Side-chain replacements in a nanobody against a WhiB family regulator

The target, a WhiB family transcriptional regulator from Streptomyces triticirhizae: MDATGSPQPACTGLDLRAFFPKPSDLGERPTAPERYALAVCAVCPIRRRCLRDDLNAATDLSDVNGVFGGLRQAERREIIRARAQAAKDTEVAK

The starting nanobody: QVQLVESGGGLVQAGDSLRLSCAASGRYSELFKMGWFRQAPGKERERVASIYLVSGGADYADSVKGRFTISRDNAKRTLYLQMNTLKPEDTAVYYCAAADIDLNTYWGQGTQVTVSS

Modelled complex:
Amino acid sequence: MDATGSPQPACTGLDLRAFFPKPSDLGERPTAPERYALAVCAVCPIRRRCLRDDLNAATDLSDVNGVFGGLRQAERREIIRARAQAAKDTEVAK
Amino acid sequence: QVQLVESGGGLVQAGDSLRLSCAASGRYSELFKMGWFRQAPGKERERVASIYLVSGGADYADSVKGRFTISRDNAKRTLYLQMNTLKPEDTAVYYCAAADIDLNTYWGQGTQVTVSS
């Protein structure tokens, strides 16, 4: 637990460069370096919060880099696009 | 908050085709990924195929590549699995699954596919 009473991230003490591997596209399987980072995130007790905070901080796709919250770069960019499409669909439905 | 309902399963002969459908209700626009899983008697559930709803990028288990095709129709809120050249080893309960933008996972009840030799 850290000073706020939250569990520590599973990546604590690891080389953070491992979380910025060369990205794969969504039509491809994750690369071995991506799978390493994804596996660390899969056991992270704050995985969902980490992901939510990263996605909410992004202002455009160029802010979405590396593996965060258990999702590779391409997947997080897909979520940003899905949010934009959902907002557009709500506008058209008015 | 998505409900998933599979349909299209049944009993067919080896070599036949089937098309599975999964109707999604609720907050479909919040989903970013869907997929098909299957579980044969005495085996663990395995991923068959997955698709990203915006981009359309798809991935398949090696055992079904070239025979199965996953697709989605966002306007109809429906996921499909076209299964061609069916084999007895494809016999299983097939489940529809989805993930939303908050990382919640949703599962259908499953539909039985039986392939007789």
């Amino acid at each position: 637990m850290d000073a706020t009473g939250s569990p520590q991230p599973a990546c604590t003490g690891l080389d953070l460069r491992a979380f910025f591997p060369k990205p794969s596209d969504l039509g491809e399987r994750p690369t071995a370096p991506e799978r390493y980072a994804l596996a660390v995130c899969a056991v992270c007790p704050i995985r969902r919060r980490c992901l939510r905070d990263d996605l909410n901080a992004a202002t455009d796709l160029s802010d979405v880099n590396g593996v965060f919250g258990g999702l590779r770069q391409a997947e997080r960019r897909e979520i940003i696009r899905a949010r934009a499409q959902a907002a557009k669909d709500t506008e058209v439905a008015k | 908050q998505v409900q998933l309902v599979e349909s299209g399963g049944g009993l067919v002969q080896a070599g036949d085709s089937l098309r599975l459908s999964c109707a999604a209700s609720g907050r479909y626009s919040e989903l970013f990924k869907m997929g098909w899983f299957r579980q044969a008697p005495g085996k663990e559930r395995e991923r068959v195929a997955s698709i990203y709803l915006v981009s359309g990028g798809a991935d398949y288990a090696d055992s079904v590549k070239g025979r199965f095709t996953i697709s989605r129709d966002n306007a109809k809120r429906t996921l499909y699995l076209q299964m061609n050249t069916l084999k007895p080893e494809d016999t299983a309960v097939y489940y529809c699954a989805a993930a939303d933008i908050d990382l919640n996972t949703y599962w259908g009840q499953g539909t039985q596919v039986t392939v007789s030799s």

The site on the target is largely helical. One stretch carries Arg47, Arg48, Leu51 and Arg52, and another runs from Glu75 through Glu78, Ile79, Arg81 and Ala82 to Arg83. Loops add Leu26, Gly27, Arg29, Leu71 and Arg72. All three of the nanobody's binding loops, CDR1, CDR2 and CDR3, reach this surface. Residues are numbered sequentially along each chain, without an antibody numbering scheme.

Each mutant is built on and compared with the reference, meaning the best design so far. All structures and binding effects here are computed, and only experiments could confirm them.

1. N104Q lengthens a CDR3 amide that hydrogen bonds to the target's Arg48. The mutant ranks about the same, and the starting design stays the reference. Gln104 only grazes Arg48, while the binder's Ile101 moves from the target's Ile79 to Ala82 and Arg83. The original hydrogen bond seems dispensable, or else the new contacts make up for it.

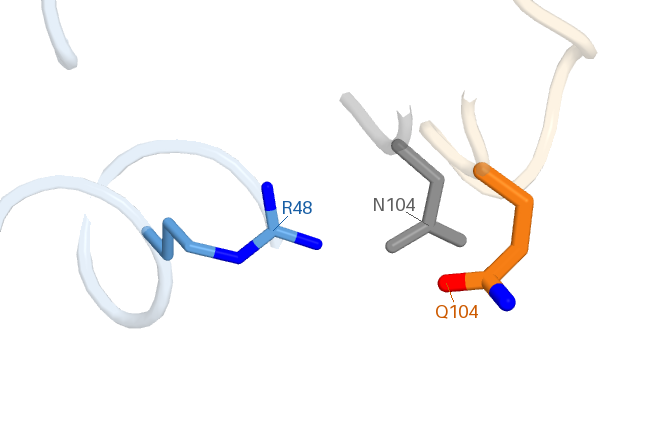
N104Q beside the target's Arg48, with the old side chain in gray, the new one in orange and target residues in blue. Here and below, any dashes link polar atoms that lie close in one sampled model; the text goes by what most predictions agree on, which may be fewer bonds.

2. F32Y adds a hydroxyl to a CDR1 ring that rests against the target's Leu71, Glu78 and Ile79. This mutant ranks better and becomes the reference. Tyr32 keeps the contact with Ile79 and now both touches and hydrogen bonds to Glu75. Elsewhere, the binder's Asp62 gains a salt bridge to the target's Arg29. Tyrosine probably suits a spot where a hydrophobic patch borders a carboxylate.

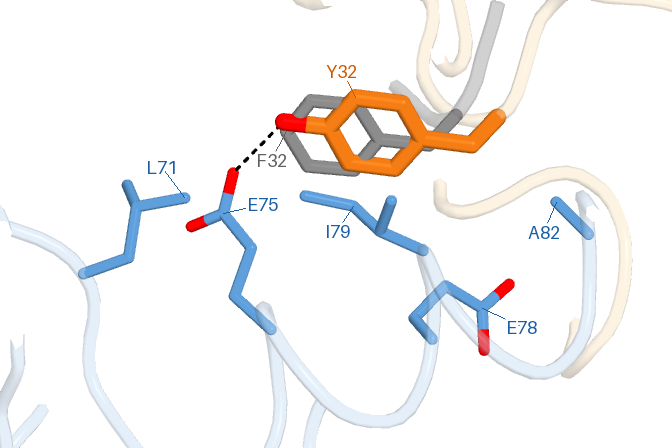
F32Y with the target's Leu71, Glu75, Glu78 and Ile79.

3. Y52F removes the hydroxyl from a CDR2 tyrosine that lies against the target's Leu26, Glu75 and Glu78 and hydrogen bonds to Glu75. Predicted binding is weaker. Phe52 still touches both glutamates but loses the hydrogen bond and the Leu26 contact, which suggests that a ring needs a polar tip among these acidic residues.

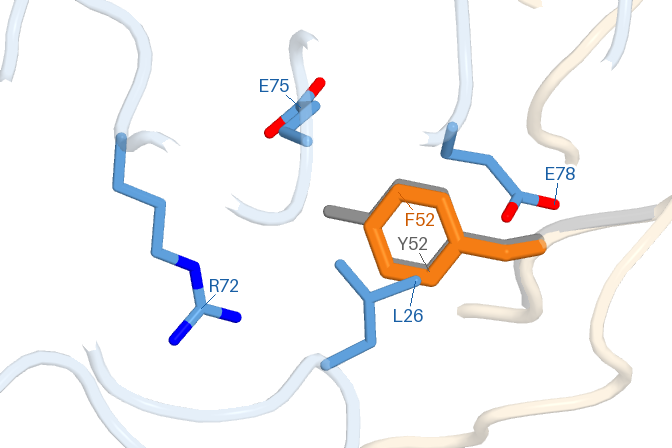
Y52F with the target's Leu26, Arg72, Glu75 and Glu78.

4. Y32N, G57D and I101V change all three loops at once. The binder's Tyr32 contacts the target's Glu75 and Ile79, Gly57 brushes Leu26 and Gly27, and Ile101 lies against Ala82 and Arg83. The mutant ranks far worse and has no reliable binding pose. Losing the ring at position 32 is a plausible cause, but this mutant cannot separate the three replacements.

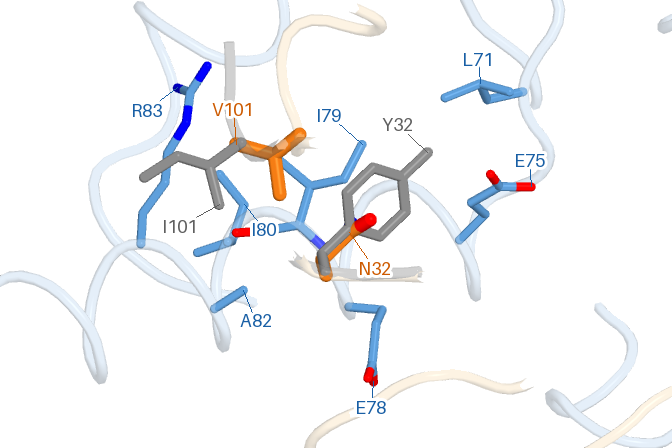
I101V and Y32N laid onto the reference pose, near the target's Glu75, Ile79, Ala82 and Arg83.

5. D102N neutralizes a CDR3 aspartate at the fringe of the target's Arg52 and Arg83. The ranking is essentially unchanged, so the replacement is not kept. Asn102 makes only a glancing contact with Arg83, and the charge was apparently contributing little.

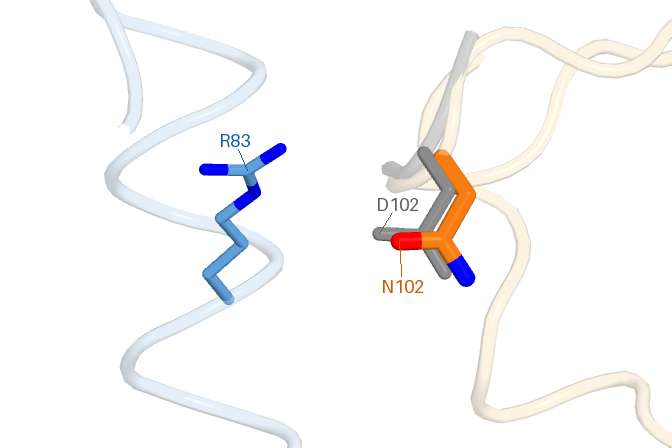
D102N beside the target's Arg83.

6. V54S puts a small polar residue in place of a CDR2 valine that leans on the target's Arg81 and Ala82 and hydrogen bonds to Glu78 through its backbone. The mutant ranks worse, and its placement on the target is uncertain. Serine could in principle make the same backbone bond, so the likelier loss is nonpolar contact with the helix.

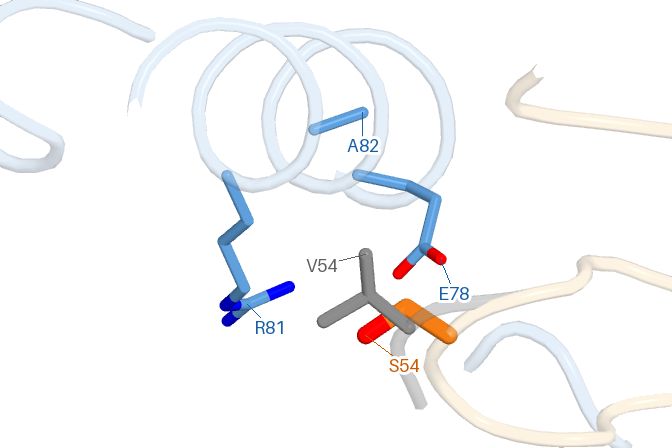
V54S with the target's Glu78, Arg81 and Ala82.

7. S29W, Y32V and S55H come together. The binder's Ser29 lightly touches the target's Ala86 and Asp89, Tyr32 sits on Glu75 and Ile79, and Ser55 hydrogen bonds to Glu78 through both backbone and side chain. The combination ranks far worse, with no dependable pose. Two small residues grow and an aromatic one shrinks, and any of these changes could spoil the fit.

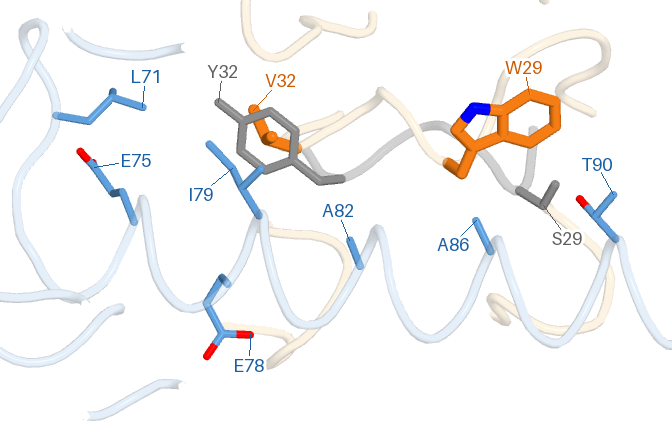
Y32V and S29W with the target's Glu75, Ile79, Ala86 and Thr90.

8. G57Q gives a side chain to the CDR2 glycine that skims the target's Leu26 and Gly27. It makes no real difference to the ranking and is left behind. Gln57 does settle against both residues, and the binder's Leu103 gains a backbone hydrogen bond to the target's Arg48. There seems to be room here, although filling it with glutamine brings no net benefit.

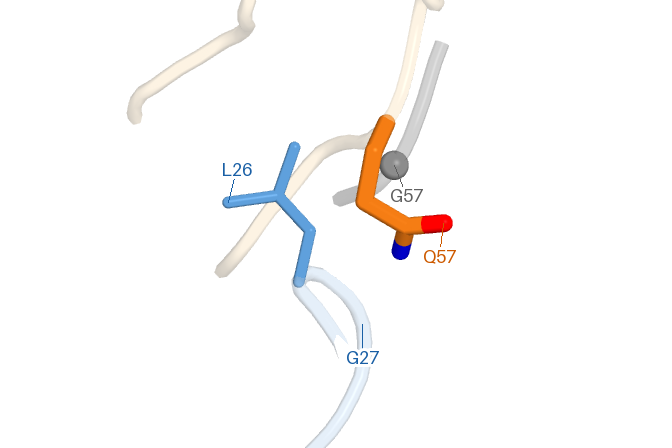
G57Q with the target's Leu26 and Gly27.

9. S55F installs a large ring in place of the CDR2 serine that hydrogen bonds to the target's Glu78. The mutant is predicted to bind far more weakly, and no trustworthy pose emerges. Phenylalanine has no hydroxyl to offer the carboxylate, and its bulk may also push the loop off the helix.

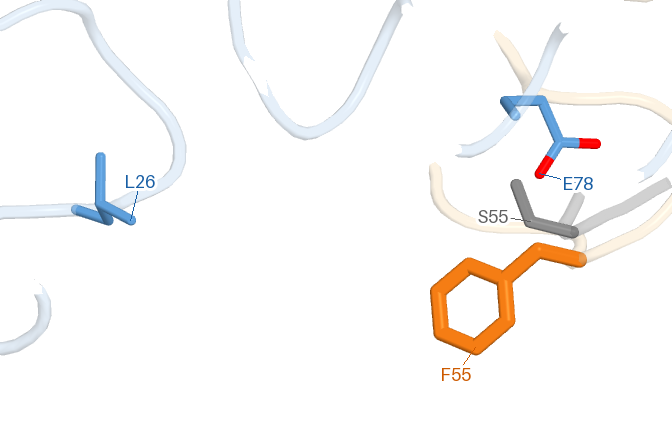
S55F with the target's Leu26 and Glu78.

10. S55G strips the side chain from that same serine, the partner of the target's Glu78. This ranks worse, though less severely than phenylalanine. Gly55 keeps the backbone hydrogen bond but cannot make the side-chain one, and it may loosen the loop. Together, the two mutants suggest that this position prefers something small and polar.

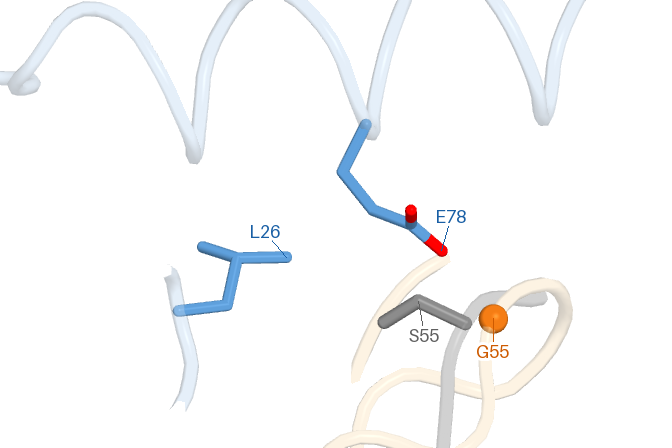
S55G with the target's Leu26 and Glu78.

11. I101D places a negative charge in CDR3, where isoleucine touches the target's Ala82 and Arg83 and makes a backbone hydrogen bond to Arg83. The mutant is predicted to bind more tightly and takes over as the reference. Asp101 rests on Ile79 and forms a salt bridge with Arg83, the likely source of the gain. Other contacts rearrange too. The binder's Asp59 takes over from Asp62 in pairing with the target's Arg29, and Tyr32 picks up Leu71 but loses its hydrogen bond to Glu75. Ser55 also loses its side-chain bond to Glu78, so neither of these bonds looks indispensable in itself.

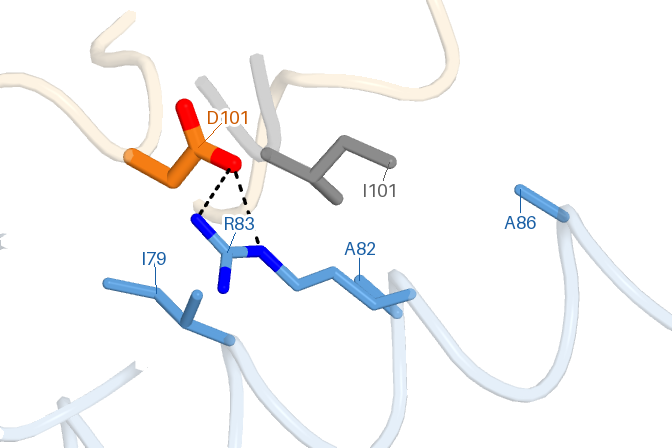
I101D with the target's Ile79, Ala82 and Arg83.

12. D102N is tried on the new reference, where the binder's Asp102 has a salt bridge with the target's Arg52 and a backbone hydrogen bond to Arg48. Once more the ranking holds level, and aspartate stays. Asn102 keeps the backbone bond and gives up the salt bridge, which therefore appears to be worth little.

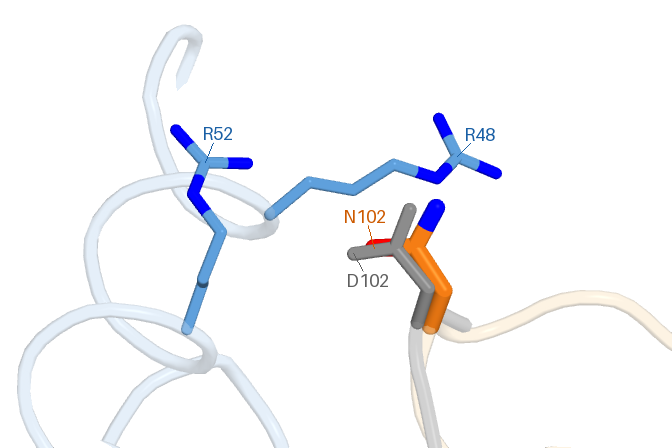
D102N with the target's Arg48 and Arg52.

13. D101T exchanges the aspartate that touches the target's Ile79 and pairs with Arg83 for a neutral, branched residue. The result ranks worse. Thr101 contacts Ile79, Ala82 and Arg83 and makes a backbone hydrogen bond to Arg83, while the binder's Tyr32 and Ser55 recover their side-chain bonds. These gains do not seem to compensate for the missing salt bridge.

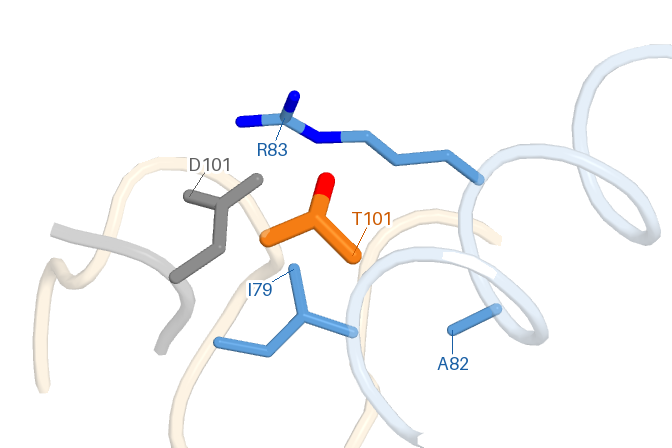
D101T with the target's Ile79, Ala82 and Arg83.

14. Y52T shortens the CDR2 tyrosine, which now hydrogen bonds to the target's Arg72 and Glu75 and lies against Leu26 and Glu78. Predicted binding is much weaker, and the mutant cannot be placed with confidence. Threonine has a hydroxyl but probably cannot reach the same partners. Since phenylalanine also fell short, both ring and hydroxyl appear to matter.

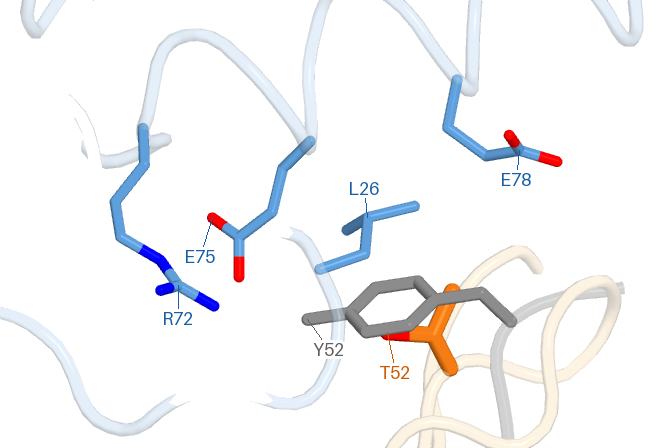
Y52T with the target's Leu26, Arg72, Glu75 and Glu78.

15. D101W puts the largest side chain in place of the binder's aspartate beside the target's Ile79 and Arg83. The mutant ranks far worse. Trp101 covers Ile79, Ala82 and Arg83, but the salt bridge is gone. The binder's Tyr32 also loses contact with Leu71 and Glu75, and Tyr52 loses its bond to Arg72. The bulk likely disturbs the other loops, adding to the cost of the lost charge.

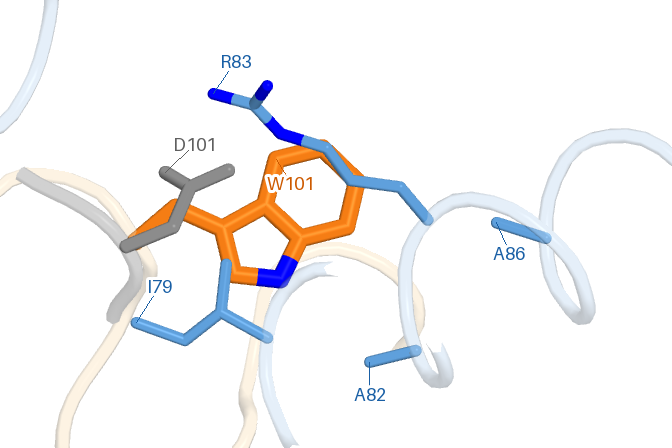
D101W with the target's Ile79, Ala82, Arg83 and Ala86.

16. D101V substitutes a small hydrophobic residue for the same aspartate, the charged partner of the target's Arg83. It ranks worse. Val101 makes the same contacts that threonine did, with Ile79, Ala82 and Arg83. Aspartate outranks isoleucine, threonine, tryptophan and valine here, which points to charge as the useful property.

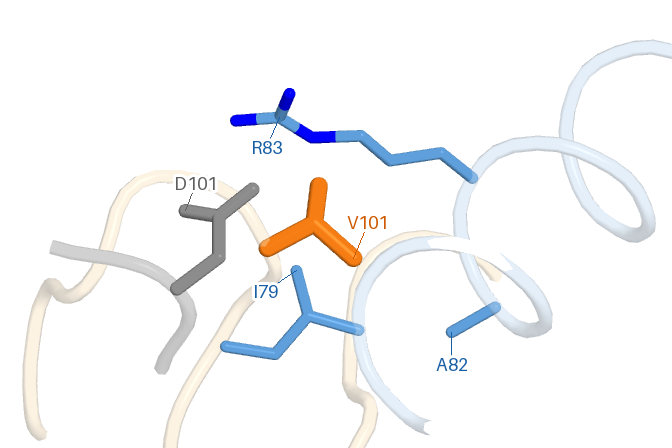
D101V with the target's Ile79, Ala82 and Arg83.

17. E30S, V54L and G57Y arrive together. The binder's Glu30 and Gly57 have no consistent target contact in the reference, while Val54 sits on the target's Glu78, Arg81 and Ala82. The mutant ranks better, and all three replacements are carried forward. Ser30 stays out of contact, Leu54 keeps valine's partners and its backbone bond to Glu78, and Tyr57 lies against Leu26 and Gly27. The binder's Ser55 regains its side-chain bond to Glu78, although Tyr32, Tyr52 and Leu53 lose contacts with that residue. Larger CDR2 side chains may fill the interface better, but no single replacement can be credited, and glutamine at 57 reached the same target loop without benefit.

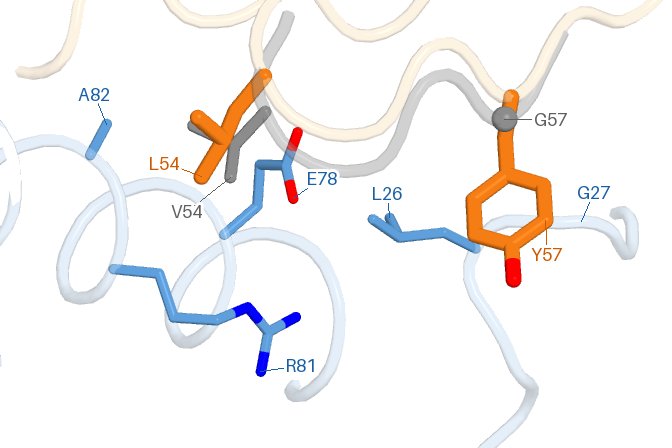
V54L and G57Y with the target's Leu26, Gly27, Glu78, Arg81 and Ala82.

18. Y32N, this time alone, removes the CDR1 ring from the target's Leu71, Glu75 and Ile79. The mutant ranks far worse and has no convincing pose. Asparagine can hydrogen bond but is probably too short and polar to cover the hydrophobic patch. This fits the earlier triple mutants that lost the ring, without clearing their other replacements.

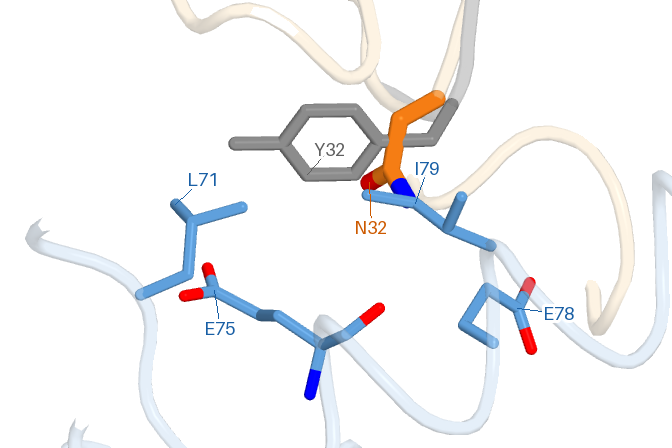
Y32N laid onto the reference pose, with the target's Leu71, Glu75, Glu78 and Ile79.

19. N104W enlarges a CDR3 asparagine that now only brushes the target's Arg48. The mutant is predicted to bind far more weakly, and the nanobody shifts on the target. Trp104 finds no lasting partner, while the binder's Tyr32, Leu54 and Ser55 lose interactions with Leu71, Ala82 and Glu78, respectively. Local contacts do not explain so large a drop. Since glutamine was tolerated earlier, tryptophan's bulk may be reshaping CDR3.

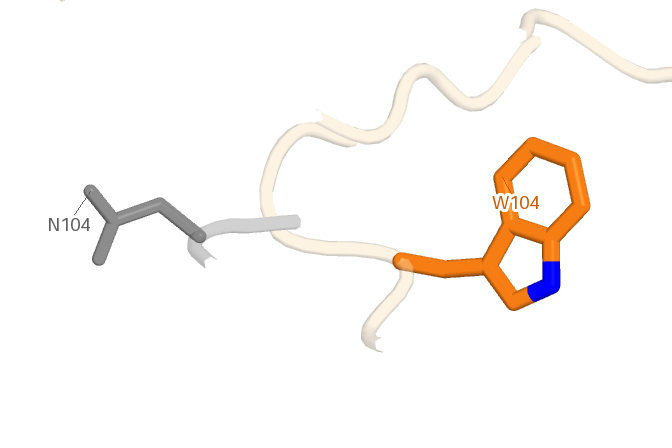
N104W with the old binder laid onto the new pose, and no target residue close enough to draw.

The best design overall is mutant 17, which differs from the start by E30S, F32Y, V54L, G57Y and I101D. It ranks far better than the starting nanobody, and its predicted interface is moderately confident.

Its sequence: QVQLVESGGGLVQAGDSLRLSCAASGRYSSLYKMGWFRQAPGKERERVASIYLLSGYADYADSVKGRFTISRDNAKRTLYLQMNTLKPEDTAVYYCAAADDDLNTYWGQGTQVTVSS

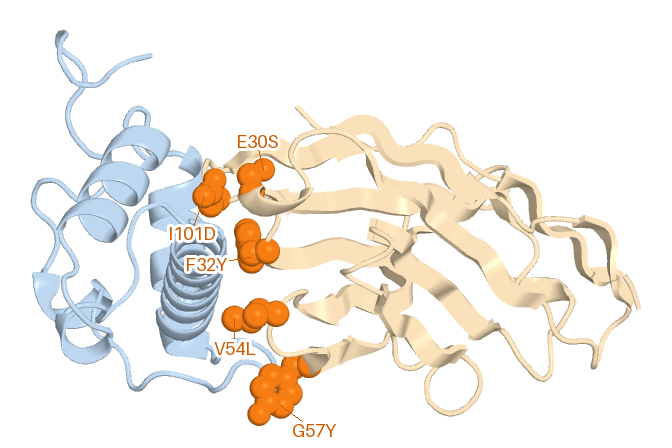
The final complex, with the target in pale blue, the binder in pale orange and the side chains that differ from the start as orange spheres.

The predictions favor a binder that grips the target's helix from Glu75 to Arg83 with all three loops. Tyrosine is preferred at binder position 32, over Leu71, Glu75 and Ile79, and at 52, where it hydrogen bonds to Arg72 and Glu75. Position 54 does well with valine or leucine against Arg81 and Ala82, position 55 with serine beside Glu78, and position 101 with aspartate facing Arg83.

Around that core, the binder's Tyr57 covers the target's Leu26 and Gly27, Lys33 pairs with Glu75, Asp59 pairs with Arg29, and Leu103 rests on Arg47, Arg48, Leu51 and Leu71, though the separate value of these contacts is untested. The charge at binder position 102 appears optional. The predictions argue against shrinking the aromatics at 32 and 52, trimming 54 to serine, neutralizing 101, or placing bulky rings at 55, 101 or 104.